Nanobody design against the Chloroflexota UPF0235 protein DCP37_16315

Target sequence (possibly a single domain of the protein): MAELQVRVTPRAKRNAIELDDDGRIRVRVTAVPERGKANAAVVALIAKTLGLSKRSIAVVRGHTSRDKLIAVDGMDRDEVLERLIG

Starting nanobody (VHH) sequence: QVQLQESGGGLVQAGGSLRLSCTTSGRTRGILSKSWFRQAPGEEREFVGAITGYGGSTYYADSVKGRFTISRDNAKNTFYLQMNSLKTEDTAVYYCAASRILSEDLSSTEGAYWGQGTQVTVSS

Here is the predicted structure of the unmutated complex.
């Protein structure tokens, strides 16, 4: 299980992912931050990008914060980073 | 900084095929999107297609779907544009691009690094 530090920008013009130099993931989502919509959009985007089921991915801390901790079941952090880079 | 170098351009007859290569170098860790654009004289630069992330998901402009294929060889830091069934309308300078930003709009140029371009000329 990997735990990823993710910085989220809701209400963005487009969904986007960027990997910064220290291994943090920056995620932009068009979804609004209210009622878990941004969290669902972030989970969906990460799952699509990694080629995983949404069920493998959960927000485990920071549900109401732009700084979130996201768990990825079934792989470690280095495997996640390798998949993002491709 | 990321440097990109295209190769493989040239003159080809309509109906023919050509394969372009783009080699990336420099600080390539974190490149999430790799793409091809083209520009004919007097026209704006036009998106051709892109390849991204895990699984090598691809997306193409309507004008080239079914004829062009993007692939990559990450061990060689190289990605390719295979162009089949070429038409005179495909004549352009072809540019490769790479970005640290993976946008849902794969035609986005945000954060892109660019090659110098390679000429493709399709004769009738």
């Amino acid at each position: 299980m990997a735990e990823l530090q993710v910085r989220v920008t809701p209400r963005a013009k487009r969904n986007a992912i960027e990997l910064d130099d220290d291994g943090r993931i920056r995620v932009r989502v068009t979804a609004v931050p209210e009622r878990g919509k941004a969290n669902a959009a972030v989970v969906a985007l990460i799952a699509k990008t990694l080629g995983l089921s949404k069920r493998s991915i959960a927000v485990v801390r920071g549900h109401t914060s732009r700084d979130k901790l996201i768990a990825v079941d079934g792989m470690d952090r280095d495997e996640v980073l390798e998949r993002l880079i491709g | 900084q990321v440097q990109l170098q295209e190769s493989g351009g040239g003159l080809v007859q309509a109906g023919g095929s050509l394969r372009l290569s783009c080699t990336t170098s420099g600080r390539t860790r974190g490149i999430l999107s790799k793409s091809w654009f083209r520009q004919a004289p007097g026209e704006e630069r036009e998106f051709v297609g892109a390849i991204t992330g895990y699984g090598g998901s691809t997306y193409y402009a309507d004008s080239v779907k079914g004829r062009f294929t993007i692939s990559r060889d990450n061990a060689k830091n190289t990605f390719y544009l295979q162009m089949n069934s070429l038409k005179t309308e495909d004549t352009a300078v072809y540019y490769c691009a790479a970005s640290r930003i993976l946008s849902e709009d794969l035609s986005s140029t945000e954060g892109a690094y660019w090659g110098q371009g390679t000429q493709v000329t399709v004769s009738s």

The site on DCP37_16315 has two parts. One is the Ala16 to Asp20 strand, with loop residues Arg14, Asn15 and Asp21 at its ends and Arg28 on another strand. The other comprises helical residues Thr49, Leu50 and Arg83 to Ile85, with the adjoining Gly51 and Gly86.

In the starting binder, CDR3 residues Leu102 and Glu104 make backbone-to-backbone hydrogen bonds with target Ile17 and Asn15, while binder Asp105 and Glu110 form salt bridges with target Arg14 and Arg28. CDR1 spans both parts of the site, and CDR2 meets the helices. Numbering is sequential along each chain and follows no antibody scheme. All structures and binding effects here are computed predictions, not experimental findings. Each mutant is compared with the parent sequence, meaning the best design up to that point.

1. The binding call for Glu110Asp is a large predicted loss. In the parent sequence, this CDR3 glutamate forms a salt bridge with target Arg28. Aspartate keeps the charge but is one methylene shorter, so reach may be what matters. The mutant has no reliable modelled placement in which to check this, and Glu110 stays.

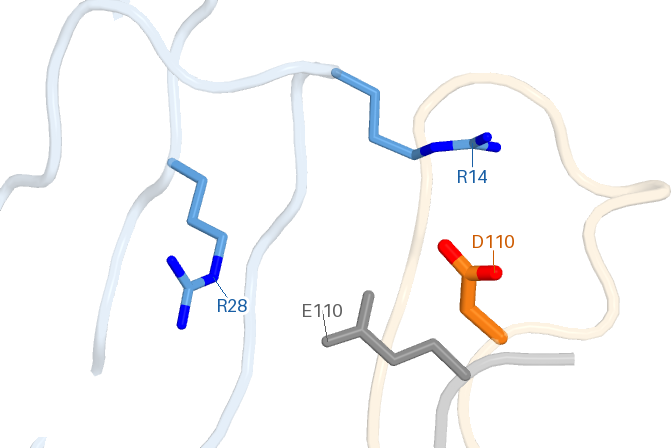
Glu110Asp near target Arg14 and Arg28, with the old side chain in gray, the new one in orange and target residues in blue. Dashes in these pictures mark polar contacts in a single prediction; some don't hold up in repeat predictions, and the text doesn't count them.

2. Following Tyr54Phe, predicted binding is essentially unaltered. This CDR2 position keeps its contact with target Leu50 and its backbone hydrogen bond with target Arg83, and adds packing against Gly51 and Arg83. Elsewhere, binder Leu32 reaches target Ile85, while binder Arg27 loses its salt bridge to target Asp21. The hydroxyl appears dispensable, but the replacement is not adopted here.

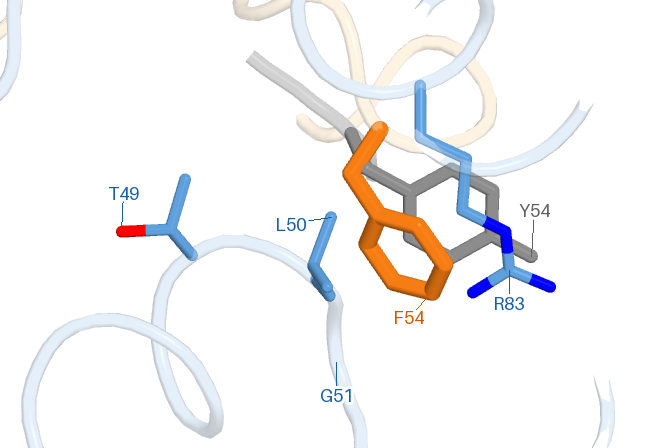
Tyr54Phe with target Thr49, Leu50, Gly51 and Arg83.

3. The short version for Asp105Ile: likely much worse binding. The CDR3 aspartate lies against target Arg14 and pairs with its charge. Isoleucine offers that arginine no polar partner, which may be why the mutant cannot be placed on the target with confidence. The parent sequence stands.

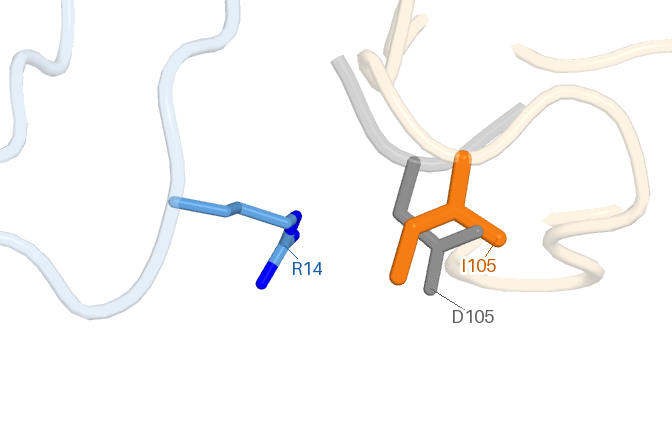
Asp105Ile beside target Arg14.

4. Were the binder to take on Ile101Tyr, the expected result would be a large loss of binding. Ile101 in CDR3 rests against target Glu18, whereas the mutant's position is uncertain. A bulky ring may not fit where the loop runs close to the target strand. Isoleucine is retained.

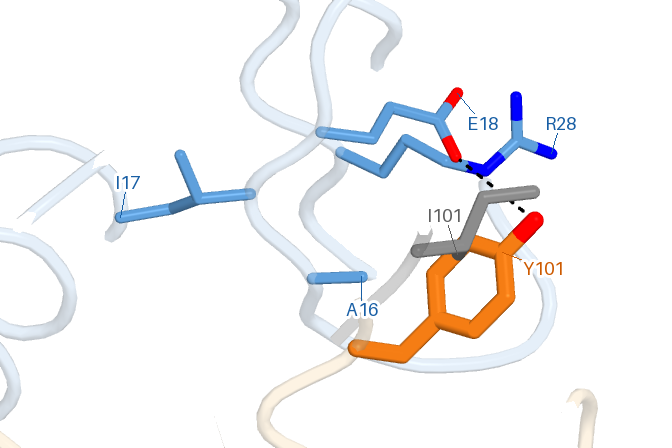
Ile101Tyr with target Ala16, Ile17, Glu18 and Arg28.

5. Tyr54Glu + Arg100Asn + Glu104Asp versus the parent sequence: a large predicted advantage to the parent, which is kept. There, binder Tyr54 contacts target Leu50 and Arg83, binder Arg100 grazes the target strand, and binder Glu104 hydrogen-bonds to target Asn15. No dependable complex emerges for the mutant. Putting a charge beside hydrophobic Leu50 is one plausible cost, but the three effects cannot be separated.

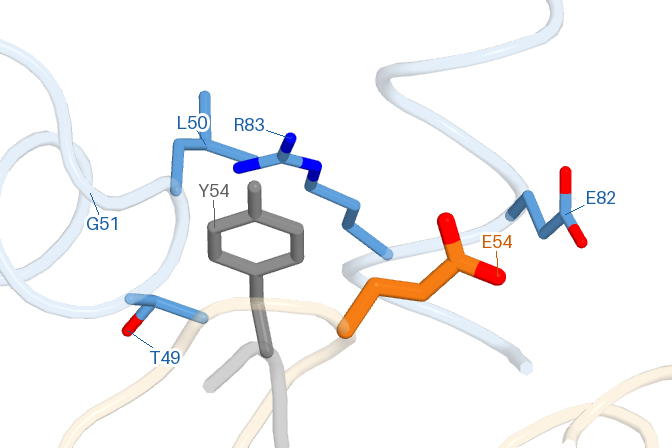
Tyr54Glu with target Thr49, Leu50, Gly51, Glu82 and Arg83.

6. The predicted effect of Arg29Lys + Leu32Ile + Ser103Thr on binding is strongly negative. In the parent sequence, Leu32 of CDR1 nestles against target Ile17, Glu18 and Leu84, while binder Arg29 has no consistent partner and binder Ser103 only brushes target Arg14 to Ala16. Isoleucine and threonine both branch next to the backbone and might disturb a close fit, although the mutant's placement is too uncertain to tell. The set is dropped.

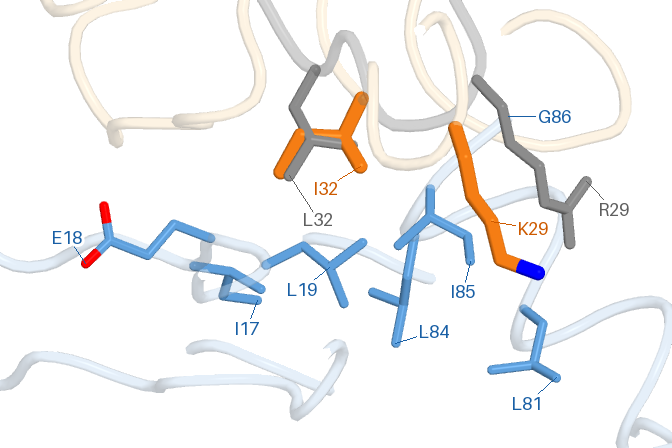
Leu32Ile and Arg29Lys with target residues including Ile17 to Leu19, Leu84 and Ile85.

7. The binding call for Tyr54Phe + Gly55Arg + Arg100Asn is a predicted gain. Where binder Arg100 only skims the strand, Asn100 pairs its backbone with that of target Leu19 and hydrogen-bonds to the same backbone through its side chain. Binder Phe54 keeps the backbone bond to target Arg83 and leans on that residue instead of Leu50. Binder Arg55 makes a faint new contact with target Gly51, and binder Arg27 adds packing against target Asp21. Extended strand pairing is a plausible explanation, though this mutant alone cannot assign credit. All three replacements enter the parent sequence.

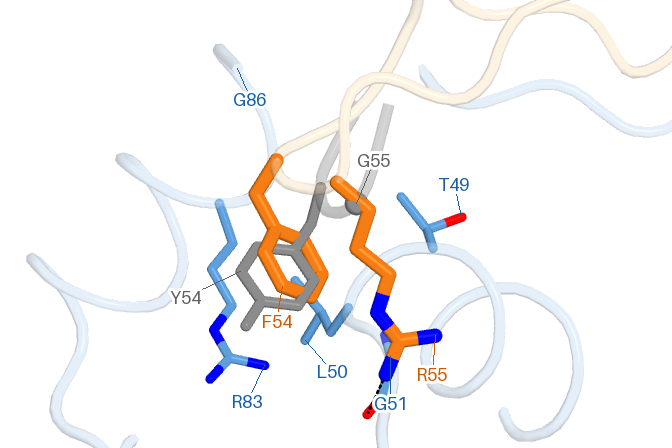
Tyr54Phe and Gly55Arg with target Thr49, Leu50, Gly51, Arg83 and Gly86.

8. Following Arg29Ser, modelled binding is about the same. In the current parent sequence, Arg29 of CDR1 forms a salt bridge with target Glu82 and lies against target Ile85. Serine has only glancing contact with target Leu19 and Ile85, so the arginine's interactions seem to bring little net benefit. Arg29 remains.

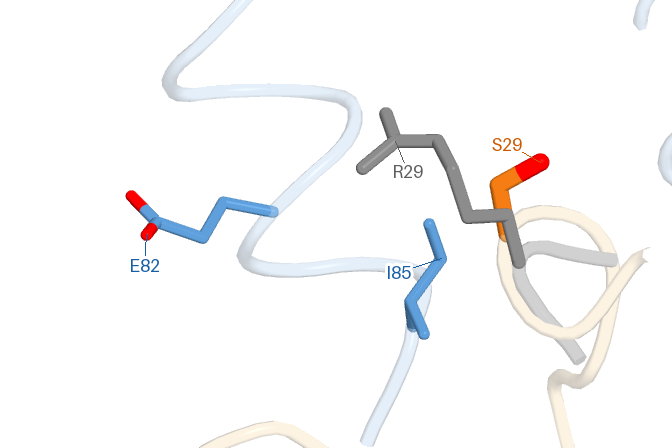
Arg29Ser near target Glu82 and Ile85.

9. The short version for Leu32Phe: much worse binding is expected. Binder Leu32 now sits between target Ile17 to Leu19 on the strand and target Leu84 and Ile85 on the helix. With phenylalanine, no convincing bound arrangement is found, which suggests that the ring is too large or rigid for this space. Leucine stays.

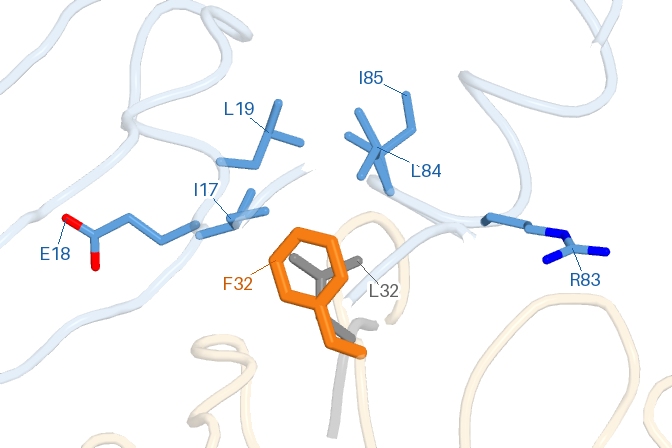
Leu32Phe with target Ile17 to Leu19 and Arg83 to Ile85.

10. Were the binder to take on Phe54Ala + Arg55Asp + Glu104Asp, the predicted result would be a loss of binding. Binder Ala54 retains the backbone bond and packing with target Arg83, while binder Asp55 gives up the faint contact with target Gly51. Binder Asp104 keeps its contacts with target Asn15 and adds a hydrogen bond. These small differences do not explain the loss well, although a smaller hydrophobic surface or the added negative charge could contribute. None of the replacements is kept.

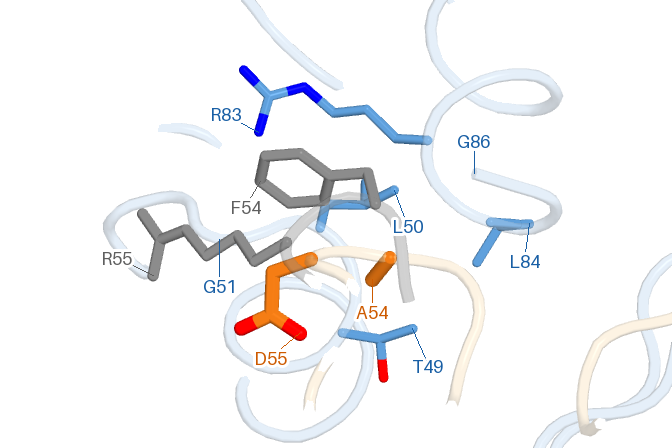
Phe54Ala and Arg55Asp with target Thr49 to Gly51, Arg83, Leu84 and Gly86.

11. Ile101Leu + Leu102Val + Glu104Asp versus the parent sequence: a large computed advantage to the parent, which stands. The CDR3 backbone bonds to target Ile17 and Asn15 survive. Binder Leu101 touches target Ala16 as well as Glu18, binder Asp104 adds a hydrogen bond to target Asn15, and binder Glu110 gains a salt bridge with target Arg14. The contacts do not account for the outcome; altered branching might strain the loop.

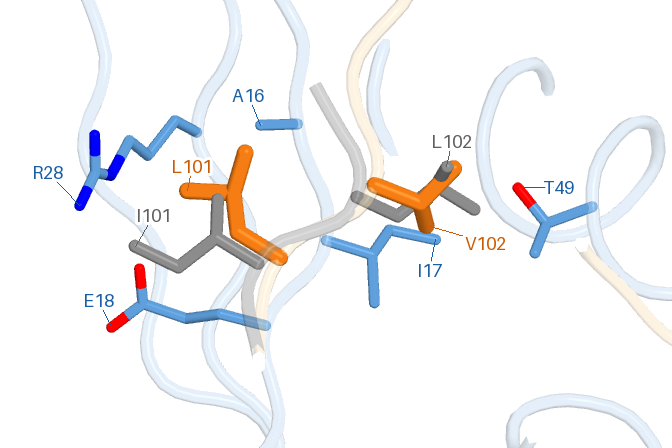
Ile101Leu and Leu102Val with target Ala16 to Glu18, Arg28 and Thr49.

12. The modelled effect of Ser103Gly on binding is strongly negative. The CDR3 serine only brushes target Arg14, Asn15 and Ala16, and glycine still brushes the latter two. Binder Arg27 even gains a hydrogen bond to the backbone of target Asp21. With so little contact lost, the cause may be added flexibility between binder Leu102 and Glu104, which both pair with the target backbone. Serine is retained.

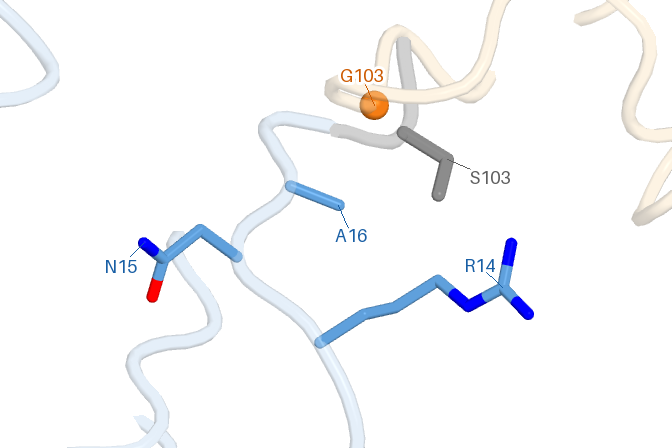
Ser103Gly beside target Arg14, Asn15 and Ala16.

13. The binding call for Gly30Asn is a predicted gain. The CDR1 glycine scarcely reaches target Leu19. Asparagine packs against that residue and hydrogen-bonds both to its backbone and to target Asp21, while binder Arg27 gains a bond to the Asp21 backbone. A short amide seems well matched to the polar groups at this end of the strand. Asn30 joins the parent sequence.

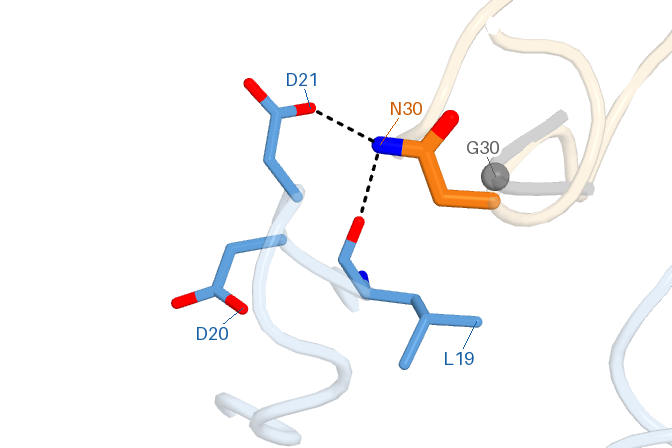
Gly30Asn with target Leu19, Asp20 and Asp21.

14. Following Ile31Leu + Leu32Phe + Ile101Lys, predicted binding is sharply reduced. In the parent sequence, Ile31 lightly touches target Leu84 and Ile85, binder Leu32 bridges strand and helix, and binder Ile101 rests on target Glu18. The mutant has no trustworthy placement and is discarded. Leu32Phe is damaging alone in mutant 9 and may suffice here, so little can be inferred about the other two.

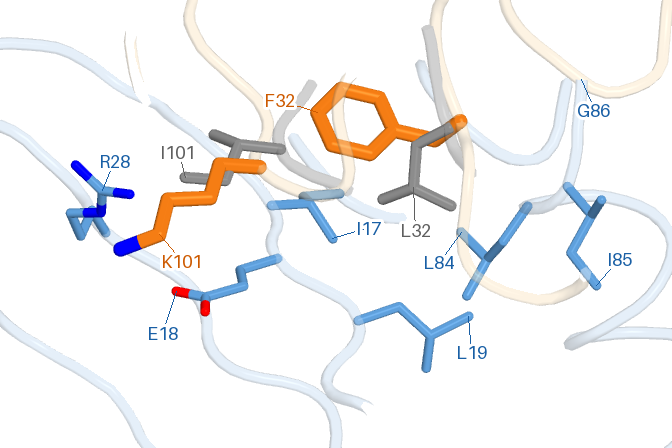
Leu32Phe and Ile101Lys, laid onto the earlier design's pose, with target Ile17 to Leu19, Arg28 and Leu84 to Gly86.

15. The short version for Glu104Leu: much worse predicted binding. Leucine keeps the backbone pairing and packing with target Asn15 and also reaches target Leu45 and Lys48, but loses the glutamate's side-chain bond to the Asn15 backbone. Elsewhere, binder Ser108 and Glu110 engage target Arg14, binder Leu32 touches target Ile85, and binder Arg27 loses its bond to the backbone of target Asp21. The added contacts apparently do not make up for removing an acid near target Arg14 and Lys48. Glu104 stays.

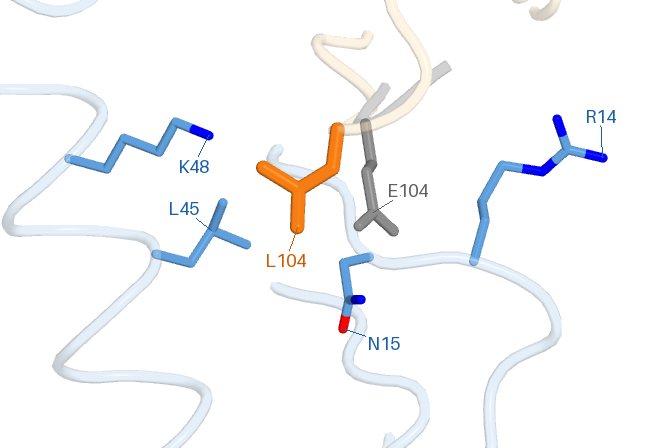
Glu104Leu with target Arg14, Asn15, Leu45 and Lys48.

16. Were the binder to take on Ser103Ala + Asp105Arg + Glu110Tyr, a large loss of binding would be expected. Besides removing the hydroxyl of lightly engaged Ser103, the set turns the acid lying against target Arg14 into a base and removes the salt-bridge partner of target Arg28. Charge mismatch is a reasonable inference, though the mutant's position cannot be resolved with confidence. The parent sequence is unchanged.

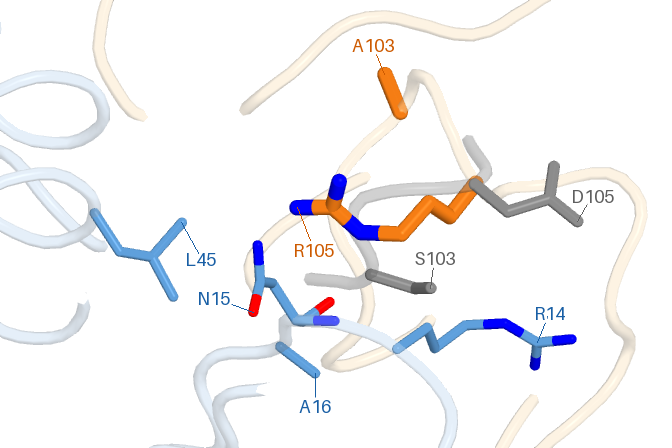
Asp105Arg and Ser103Ala, laid onto the earlier design's pose, with target Arg14 to Ala16 and Leu45.

17. Arg27Asn versus the parent sequence: predicted advantage to the mutant. The CDR1 arginine engages target Asp21 through a salt bridge, packing and a hydrogen bond to its backbone, whereas asparagine hardly reaches it. Binder Leu32 meanwhile regains contact with target Ile85. The contacts do not clearly explain the gain, but the shorter side chain may let CDR1 settle more comfortably. Asn27 is carried forward.

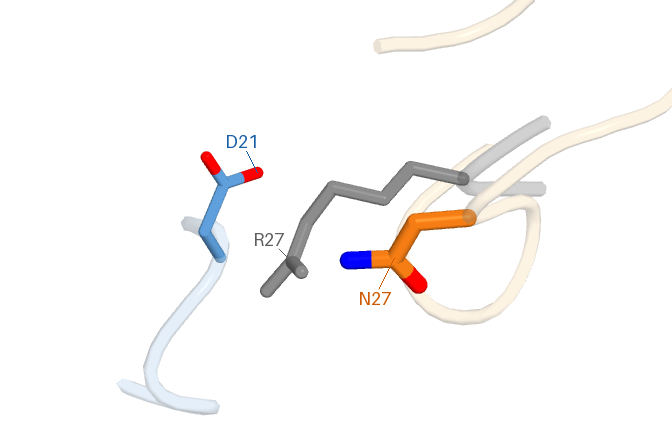
Arg27Asn near target Asp21.

18. The computed effect of Asn100Glu on binding is strongly negative. This CDR3 position loses its hydrogen bonds to the backbone of target Leu19 and only skims the strand. Binder Asn30 also loses its bond and packing with Leu19. Glutamate's side chain cannot donate a hydrogen bond as an amide does, and nearby target Glu18, Asp20 and Asp21 may repel it. Asn100 remains.

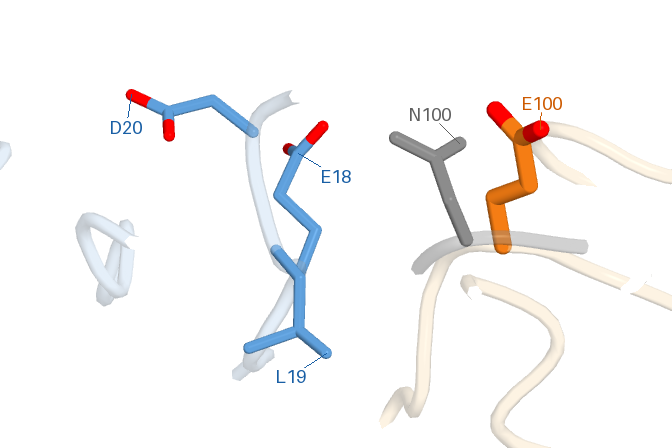
Asn100Glu with target Glu18, Leu19 and Asp20.

19. The binding call for Asn100Arg, a return to the starting residue, is a predicted loss. Arginine still hydrogen-bonds to the backbone of target Leu19 and adds a salt bridge with target Asp21, while binder Asn30 gains a bond to the backbone of target Asp20. However, the backbone-to-backbone bond with Leu19 disappears. Favorable charge may explain why the loss is milder than with glutamate. This single replacement supports a contribution from Asn100 in mutant 7, and asparagine is kept.

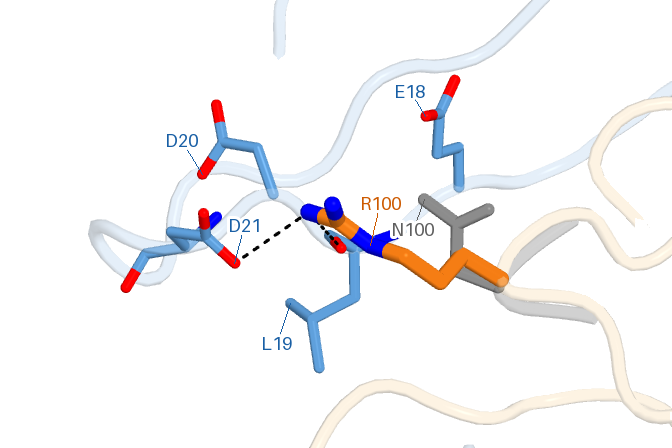
Asn100Arg with target Glu18, Leu19, Asp20 and Asp21.

The best design overall is mutant 17, which carries Arg27Asn + Gly30Asn + Tyr54Phe + Gly55Arg + Arg100Asn. It is predicted to bind far better than the starting nanobody, and its interface is modelled with confidence.

Final sequence: QVQLQESGGGLVQAGGSLRLSCTTSGNTRNILSKSWFRQAPGEEREFVGAITGFRGSTYYADSVKGRFTISRDNAKNTFYLQMNSLKTEDTAVYYCAASNILSEDLSSTEGAYWGQGTQVTVSS

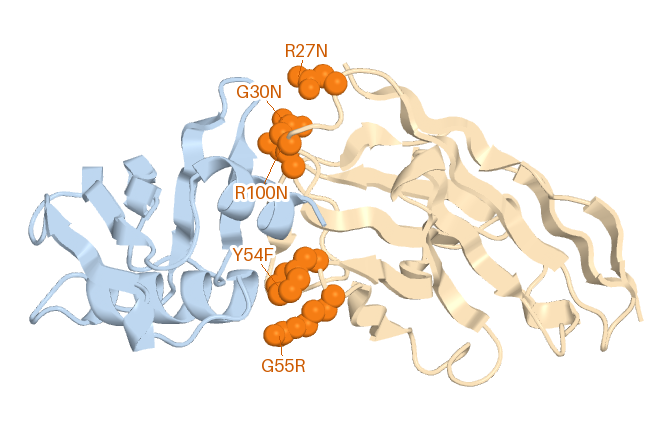
The whole final complex, with the target in pale blue, the binder in pale orange and the side chains that differ from the start as orange spheres.

For this target, the predictions favor a binder that pairs with the backbone along the strand, with CDR3 Asn100, Leu102 and Glu104 opposite target Leu19, Ile17 and Asn15. Short amides at binder positions 30 and 100 suit the Leu19 end. Acidic side chains are favored at binder positions 104 and 105, near target Arg14, along with the full length of glutamate at 110 for target Arg28. Leucine at binder position 32 links strand to helix, and isoleucine at 101 fits against target Glu18. Either tyrosine or phenylalanine serves at binder position 54, position 29 tolerates serine, and asparagine is preferred to arginine at 27.

The predictions disfavor aromatic rings at binder positions 32 and 101, glycine at 103, charged residues in place of Asn100, and hydrophobic replacements for the acids at 104 and 105. Even conservative replacements in CDR3 can be costly. Extra contacts and salt bridges are unreliable guides here, and appear to matter less than preserving the fit of the loops along the target backbone.